# Side-chain swaps in a minibinder against a leucine-rich repeat protein

The target was Leucine Rich repeats (2 copies) from Rubripirellula lacrimiformis.

Target sequence: MNKSQRLRYLASAIEGSGAKANDAYGIDAHESQLADRHVVALAGWADLQFLIANFSRITNFSLPLICEFGRLTDLAIGGTRITDSAIRSAKFPDSITHLSLSDIPLTESSVENIR

Starting minibinder: SMSLEEAAKEILSEILKDEKDPEIREWVSEAALIKVSGSGPDPEEIREFIKKLLKLLRAAKRQ

Backbone model:
């Protein structure tokens, strides 16, 4: 699949959210209306590397789906409805090198899980 | 003769026949149709994707 086809699929998945597909690999959804239904549509897309969803409308429902992105390197989910309990049980992919959880109060168990 | 979209709809109907949650039904169906509109994975790949997504969504709803 070429970059134009990838970009069209990302755009379809995020349609109506106010988020932007900046290239074939990344979604900028900070302060957008990106919600769980859009994450479900993105779940068909294994090549996503960047998901900047801080201050969006996603909830704990989305986190297991996001963790299935095996090439994801950058994830921002601070300021969302995702809570410590989801972080504590999440199986973050080994590919993540940048994880932003600002504004999420974390227990020791969650800190241990993301270390 | 059957398009990949038509095959995906048949697979969705089969796998979702017992799923009563309208939100899960709608979201799984939408994600599958977006996936096939692109490069067109073969029907077995679509089936495995739908099964995996349904399992994940059900698990997420239990929390």
């Amino acid at each position: 699949m070429n970059k134009s086809q990838r970009l069209r699929y990302l755009a379809s998945a995020i349609e109506g959210s106010g988020a932007k597909a900046n290239d074939a690999y990344g979604i900028d959804a900070h302060e957008s209306q990106l919600a769980d239904r859009h994450v479900v549509a993105l779940a068909g897309w294994a090549d996503l590397q960047f998901l900047i969803a801080n201050f969006s409308r996603i909830t704990n429902f989305s986190l297991p789906l996001i963790c299935e992105f095996g090439r994801l390197t950058d994830l921002a989910i601070g300021g969302t409805r995702i809570t410590d309990s989801a972080i504590r049980s999440a199986k973050f992919p080994d590919s993540i090198t940048h994880l932003s959880l600002s504004d999420i109060p974390l227990t020791e168990s969650s800190v241990e899980n993301i270390r | 003769s059957m398009s990949l979209e038509e095959a995906a709809k048949e697979i969705l109907s089969e796998i979702l026949k017992d799923e009563k949650d309208p939100e899960i039904r709608e979201w799984v169906s939408e994600a599958a149709l977006i996936k096939v509109s692109g490069s067109g994975p073969d029907p077995e790949e679509i089936r495995e994707f739908i099964k995996k997504l349904l399992k994940l969504l059900r698990a997420a709803k239990r929390q």

All structures and effects on binding described here were computed predictions, and none was measured.

## 1. G38Y

The G38Y swap in binder helix 2 gave a predicted gain. Glycine had only grazed target Y9, whereas the tyrosine lay against target R8, Y9 and S12 and formed a hydrogen bond to S12. The ring probably helped by covering a stretch of target helix that glycine, with no side chain, had left exposed. This mutant became the working design.

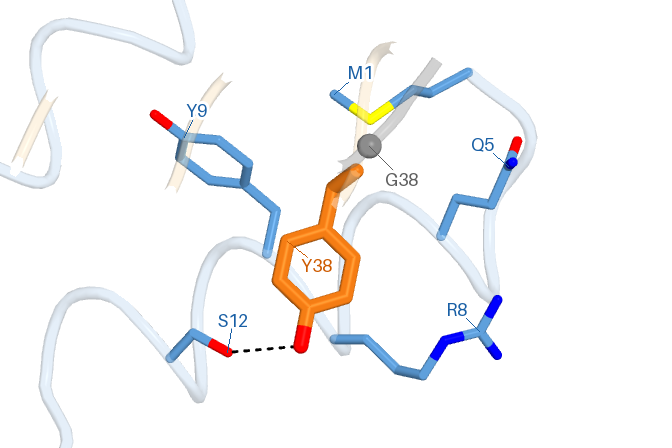
G38Y beside target R8, Y9 and S12, with the old residue in gray, the new side chain in orange and target residues in blue. In every panel, a dashed line is a polar contact in that particular model; some don't hold up in repeat predictions, and the text doesn't count them.

## 2. A60Y

With A60Y in helix 3, the predicted effect was strongly negative. The alanine had rested against target F61, but the mutant could not be placed reliably on the target. A long, rigid aromatic side chain may not fit this site, although no dependable structure was available to show a clash. The swap was dropped.

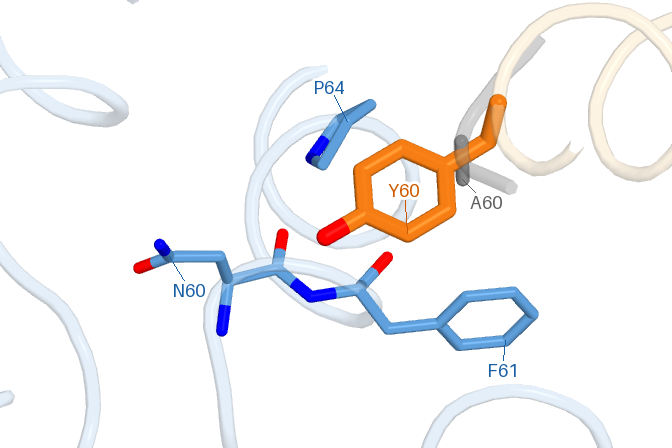
A60Y with target N60, F61 and P64.

## 3. W27E

W27E in helix 2 produced a large predicted loss. The tryptophan had spanned target D36, R37, V40 and F61, and with glutamate the binding mode became uncertain. The swap probably removed a broad nonpolar anchor, and it may also have brought a negative charge near target D36. W27 was retained.

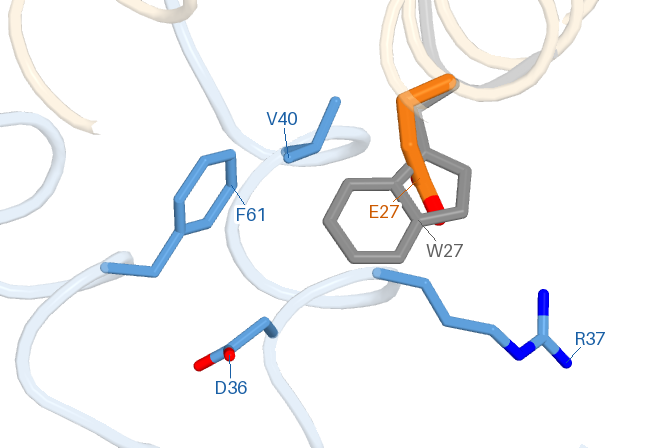
W27E among target D36, R37, V40 and F61.

## 4. E30Q

The E30Q mutant was about level with the working design by the score. Binder E30, in helix 2, had formed a salt bridge with target R37, while the uncharged glutamine made no lasting contact. The ion pair apparently contributed little, as is common where water competes for charged groups. The swap was not carried forward.

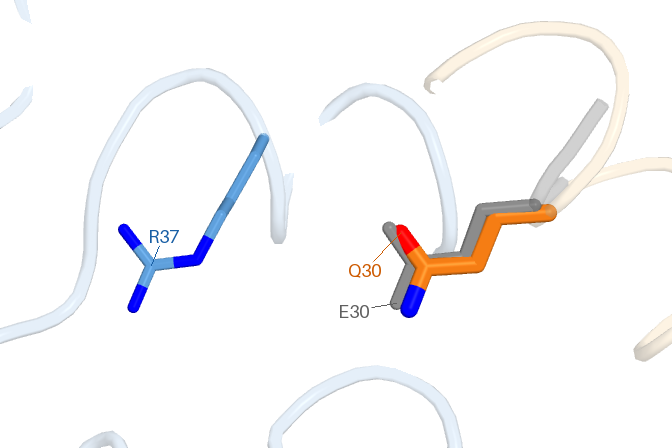
E30Q next to target R37.

## 5. E26D and I34V

The modelled interface deteriorated sharply when E26D and I34V were combined in helix 2. Binder position 26 had no stable target contact with either side chain. Binder I34 had packed against target Y9 and S12, but valine, one carbon smaller, merely brushed target A13. Lost packing was the likelier cause, although aspartate also tends to weaken helices and the two effects were not separated. Neither swap was kept.

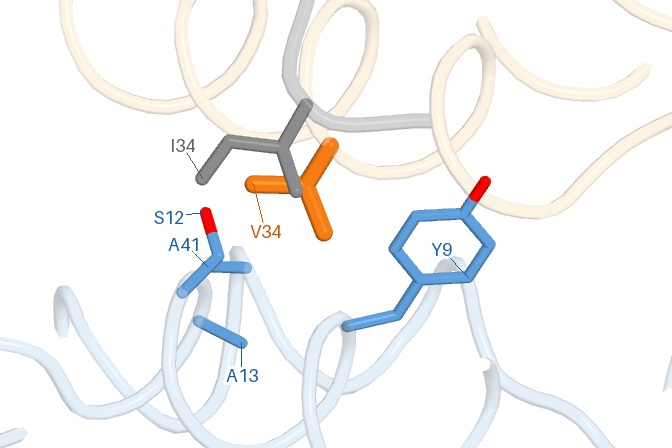
I34V with target Y9, S12, A13 and A41.

## 6. K35Q

K35Q in helix 2 was expected to hurt binding. Lysine and glutamine both made only marginal contact with target Y9 and G44. Elsewhere, binder E30 lost its salt bridge to target R37, but E30Q had already suggested that this pair was dispensable. The contacts therefore left the loss unexplained, and K35 stayed.

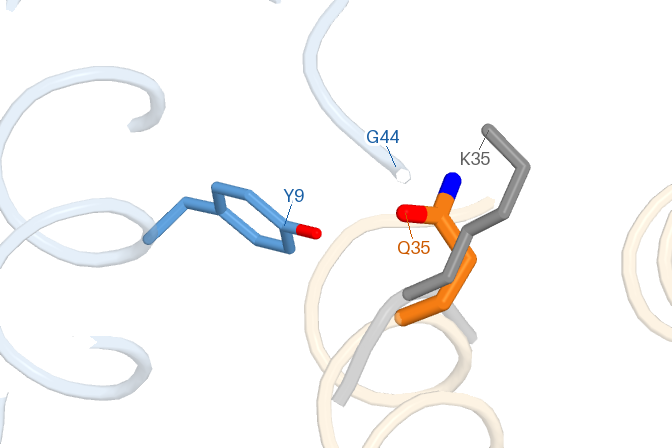
K35Q near target Y9 and G44.

## 7. A60I

For A60I, the predicted effect was positive. Alanine had reached only target F61, whereas isoleucine also met P64 and L65. Taken with A60Y, this suggested that the nonpolar patch rewards added bulk only in a suitable shape, with a compact, branched side chain fitting better than a tyrosine ring. A60I joined G38Y in the working design.

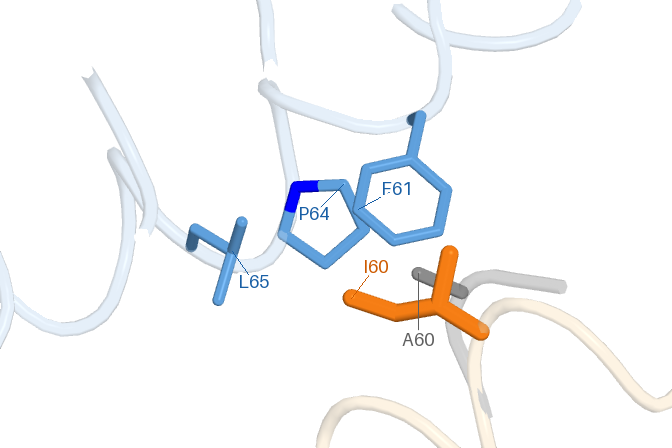
A60I against target F61, P64 and L65.

## 8. F49N and K52Y

The mutant carrying F49N and K52Y in helix 3 was far inferior by the score. Binder F49 had covered target A43 and G44, while asparagine lay against target W45 instead. At binder position 52, a glancing contact with target E68 became packing and a hydrogen bond.

The changes spread further. Binder K35 exchanged its hydrogen bond to the target G44 backbone for bonds to target Y9 and the A43 backbone, and it also met target W45. Binder A31 lost target V40, and binder S39 lost target M1. Removing the phenylalanine from a flat patch of small residues may have shifted the binder, but neither swap was tested alone. Both were discarded.

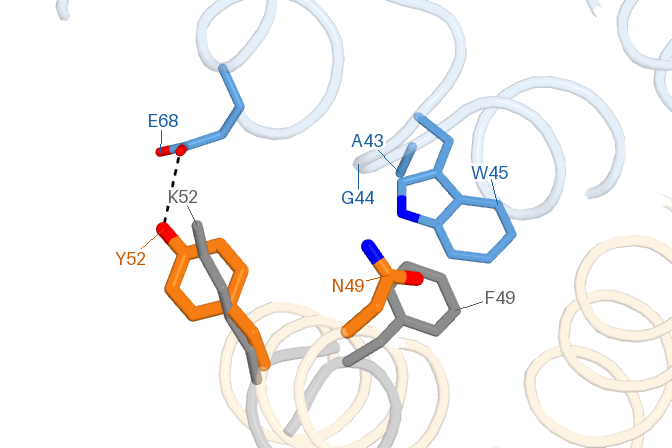
F49N and K52Y with target A43, G44, W45 and E68.

## 9. A31R

A31R in helix 2 led to a large predicted loss. Alanine had sat directly against target V40, and no trustworthy arrangement of the complex emerged with arginine. A close nonpolar contact suited to a methyl group probably had no room for a long, charged side chain. The working design kept A31.

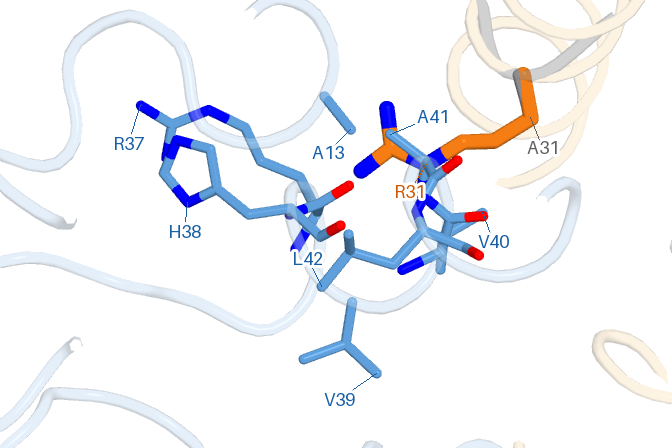
A31R laid onto the earlier design's pose, near target A13, R37, V40 and A41.

## 10. I15V

I15V in helix 1 left predicted binding essentially unchanged. Neither side chain engaged the target. The hydrogen bond from binder Y38 to target S12, absent from the working design's model at this stage, reappeared without evident benefit. The swap was not adopted.

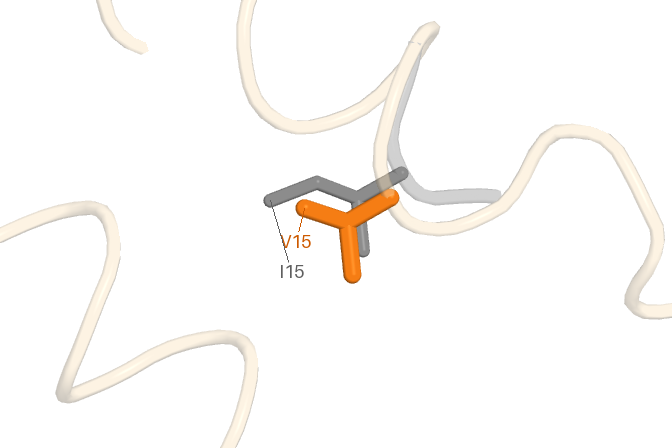
I15V, with no target residue close enough to be drawn.

## 11. K35R

With K35R, the modelled interface deteriorated. In the working design, the lysine now donated a hydrogen bond to the backbone of target G44. Arginine only skimmed target Y9 and G44, and binder F49 lost its packing against target A43. Positive charge alone was evidently not enough. Since glutamine had also lost ground, the site may favor lysine's slender chain and compact charged tip. K35 was retained.

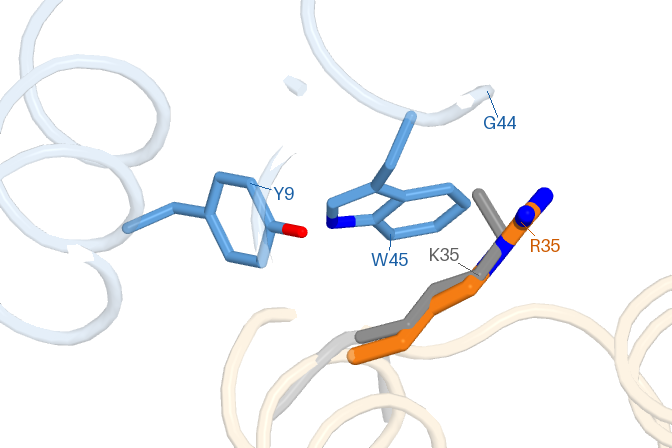
K35R beside target Y9, G44 and W45.

## 12. E19I, E30D and L56R

Together, E19I, E30D and L56R had a strongly negative predicted effect. Binder positions 19, in a loop, and 30 had no persistent target contact before or after, the E30 salt bridge being already absent. In helix 3, L56 had packed against target L65 and E68, while arginine kept the L65 contact and formed a salt bridge with E68.

Meanwhile, binder K35 lost its bond to the target G44 backbone, and binder S39 and F49 lost target M1 and A43, respectively. These wider losses may have outweighed the new ion pair, but no single swap could be held responsible. The set was rejected.

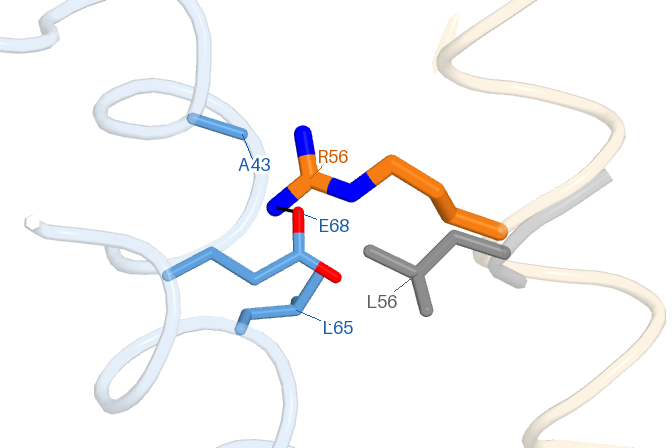
L56R with target A43, L65 and E68.

## 13. K9R, E30D and D42T

The combination of K9R, E30D and D42T was superior to the working design by the score. These binder positions, in helix 1, helix 2 and a loop, made no sustained target contact in either form, so the contacts did not explain the gain. An effect on the binder's own conformation or charge was possible. All three swaps were carried forward.

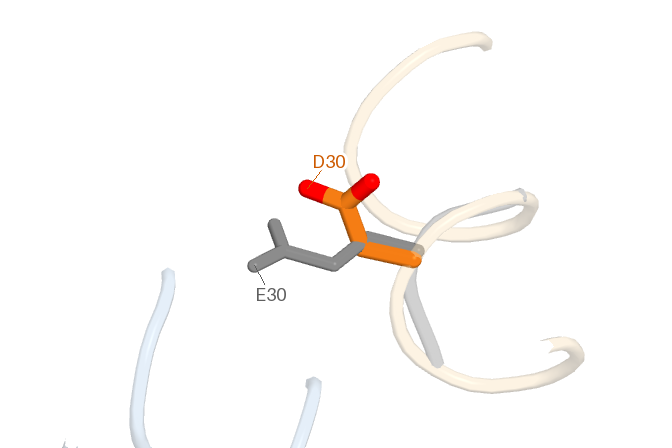
E30D, with no target residue near enough to appear.

## 14. S39G, P41V and L56R

The predicted effect of S39G, P41V and L56R was roughly neutral. In the binder loop, glycine gave up the contacts of S39 with target M1 and Y9, while position 41 stayed off the interface. Binder R56 again paired with target E68 but no longer packed against L65. Elsewhere, binder Y38 regained its hydrogen bond to target S12, and binder F49 lost target A43. Gains and losses may have cancelled, and the working design was left as it was.

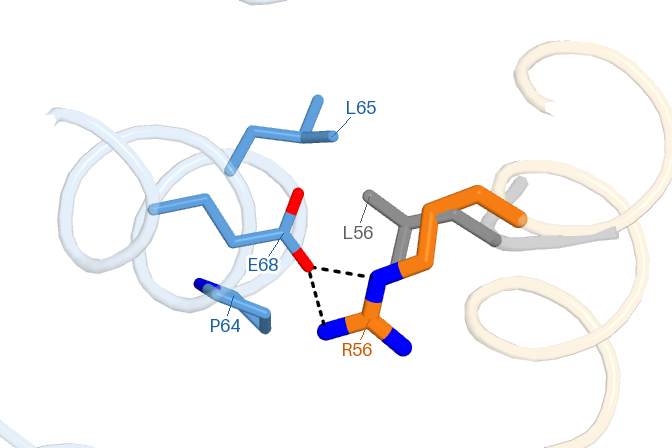
L56R near target P64, L65 and E68.

## 15. S13E and V28L

S13E and V28L together were expected to help binding. Binder position 13, in helix 1, had no regular target contact with either residue. In helix 2, L28 just reached target V40, which valine had not, and binder L53 moved from target V40 to A43. The larger leucine may have adjusted how the helices sat on the target, although its effect was not isolated from that of S13E. Both swaps entered the working design.

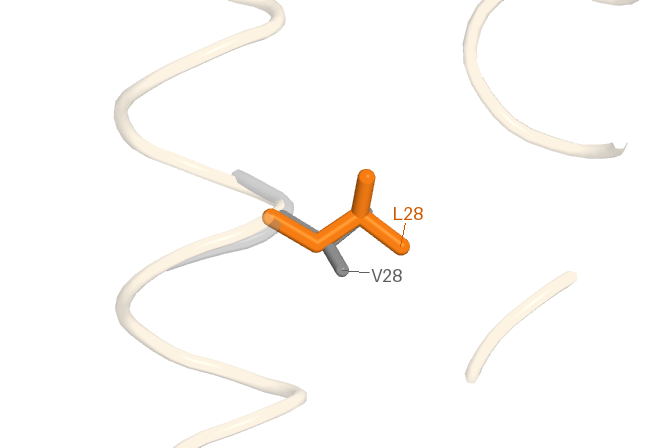
V28L, with no target residue within drawing range.

## 16. Y38F and S39G

Pairing Y38F with S39G brought neither a clear predicted gain nor a loss. Phenylalanine preserved the tyrosine's packing against target R8, Y9 and S12, while glycine lost the serine's contact with target M1. This suggested that the ring mattered more than the hydroxyl at binder position 38, and that the loop contact was minor. The pair was not kept.

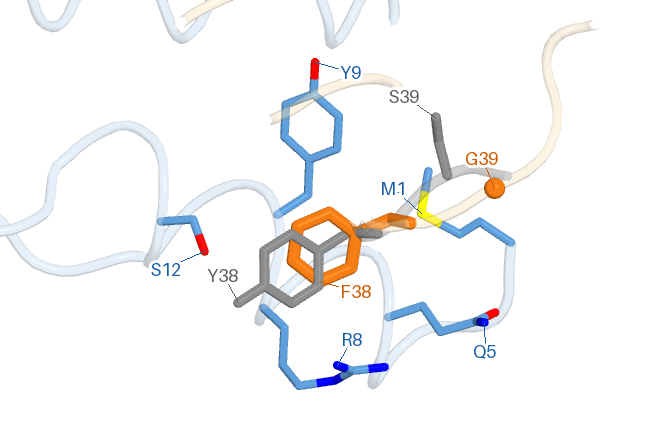
Y38F and S39G with target M1, R8, Y9 and S12.

## 17. S3T and L56R

The S3T and L56R mutant was inferior by the score. Binder position 3, in the N-terminal loop, did not engage the target. Binder R56 formed its salt bridge with target E68 but gave up L65, while binder K35 and L53 lost their packing against target Y9 and A43, respectively. Trading nonpolar packing for an ion pair plausibly contributed, though an effect of S3T could not be excluded. Both swaps were set aside.

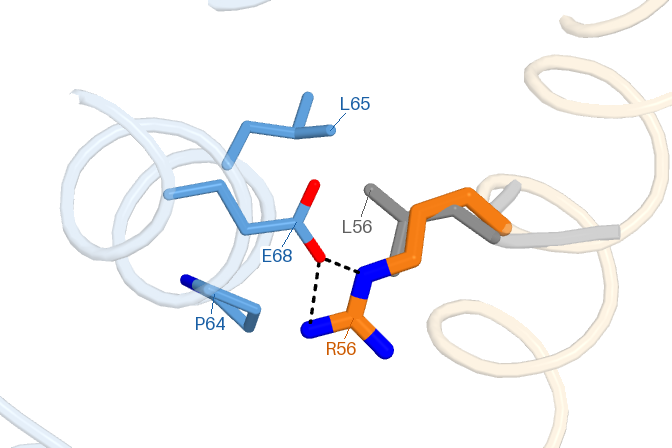
L56R alongside target P64, L65 and E68.

## 18. L4M and R58E

L4M in helix 1 and R58E in helix 3 made no appreciable difference to predicted binding. Neither position held a target contact before or after, which probably explained why even a charge reversal was tolerated. The working design was unchanged.

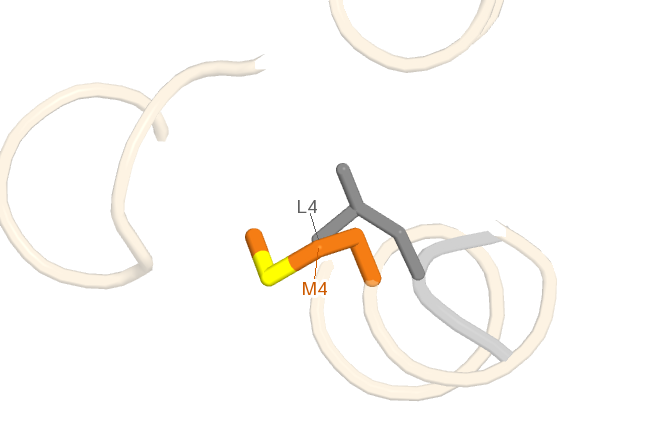
L4M, with no target residue close enough to be shown.

## Final design

The best design was the mutant from section 15, which had accumulated K9R, S13E, V28L, E30D, G38Y, D42T and A60I. It was far superior to the starting design by the score, and its interface was predicted with confidence.

Final sequence: SMSLEEAAREILEEILKDEKDPEIREWLSDAALIKVSYSGPTPEEIREFIKKLLKLLRAIKRQ

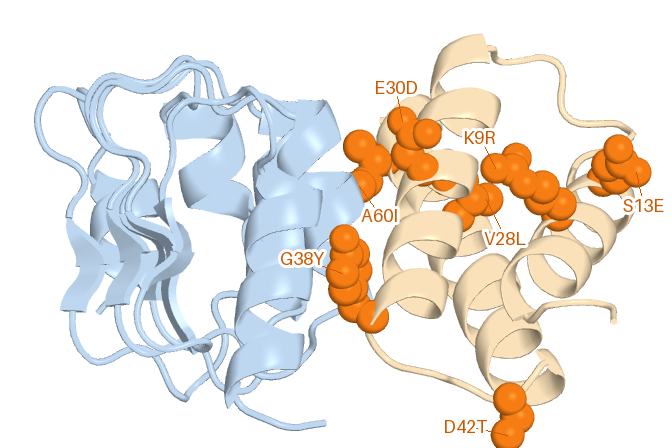
The final complex, with the target in pale blue, the binder in pale orange and side chains that differ from the start as orange spheres.

## What the predictions favored

The predictions favored close, largely nonpolar packing from binder helices 2 and 3. On helix 2, they preferred a broad aromatic W27 across target D36, R37, V40 and F61, and a small A31 against target V40. An aromatic ring at binder position 38 covered target R8, Y9 and S12, with tyrosine and phenylalanine appearing comparable. Binder K35, which bonded to the target G44 backbone in the final model, outperformed both glutamine and arginine. On helix 3, a branched I60 suited target F61, P64 and L65.

Binder I34 against target Y9 and S12, F49 over target A43 and G44, and L56 against target L65 and E68 also appeared worth keeping, although that evidence came from combined swaps. Binder L53, L57 and K61 added packing but were never varied.

The models disfavored glutamate at binder position 27, arginine at 31 and tyrosine at 60, and less certainly valine at 34 and asparagine at 49. Salt bridges offered little: the one to target R37 was dispensable, and no L56R mutant improved on its working design despite pairing with target E68. The predictions instead favored preserving the existing nonpolar contacts and extending them with side chains shaped to fit the neighboring target surface.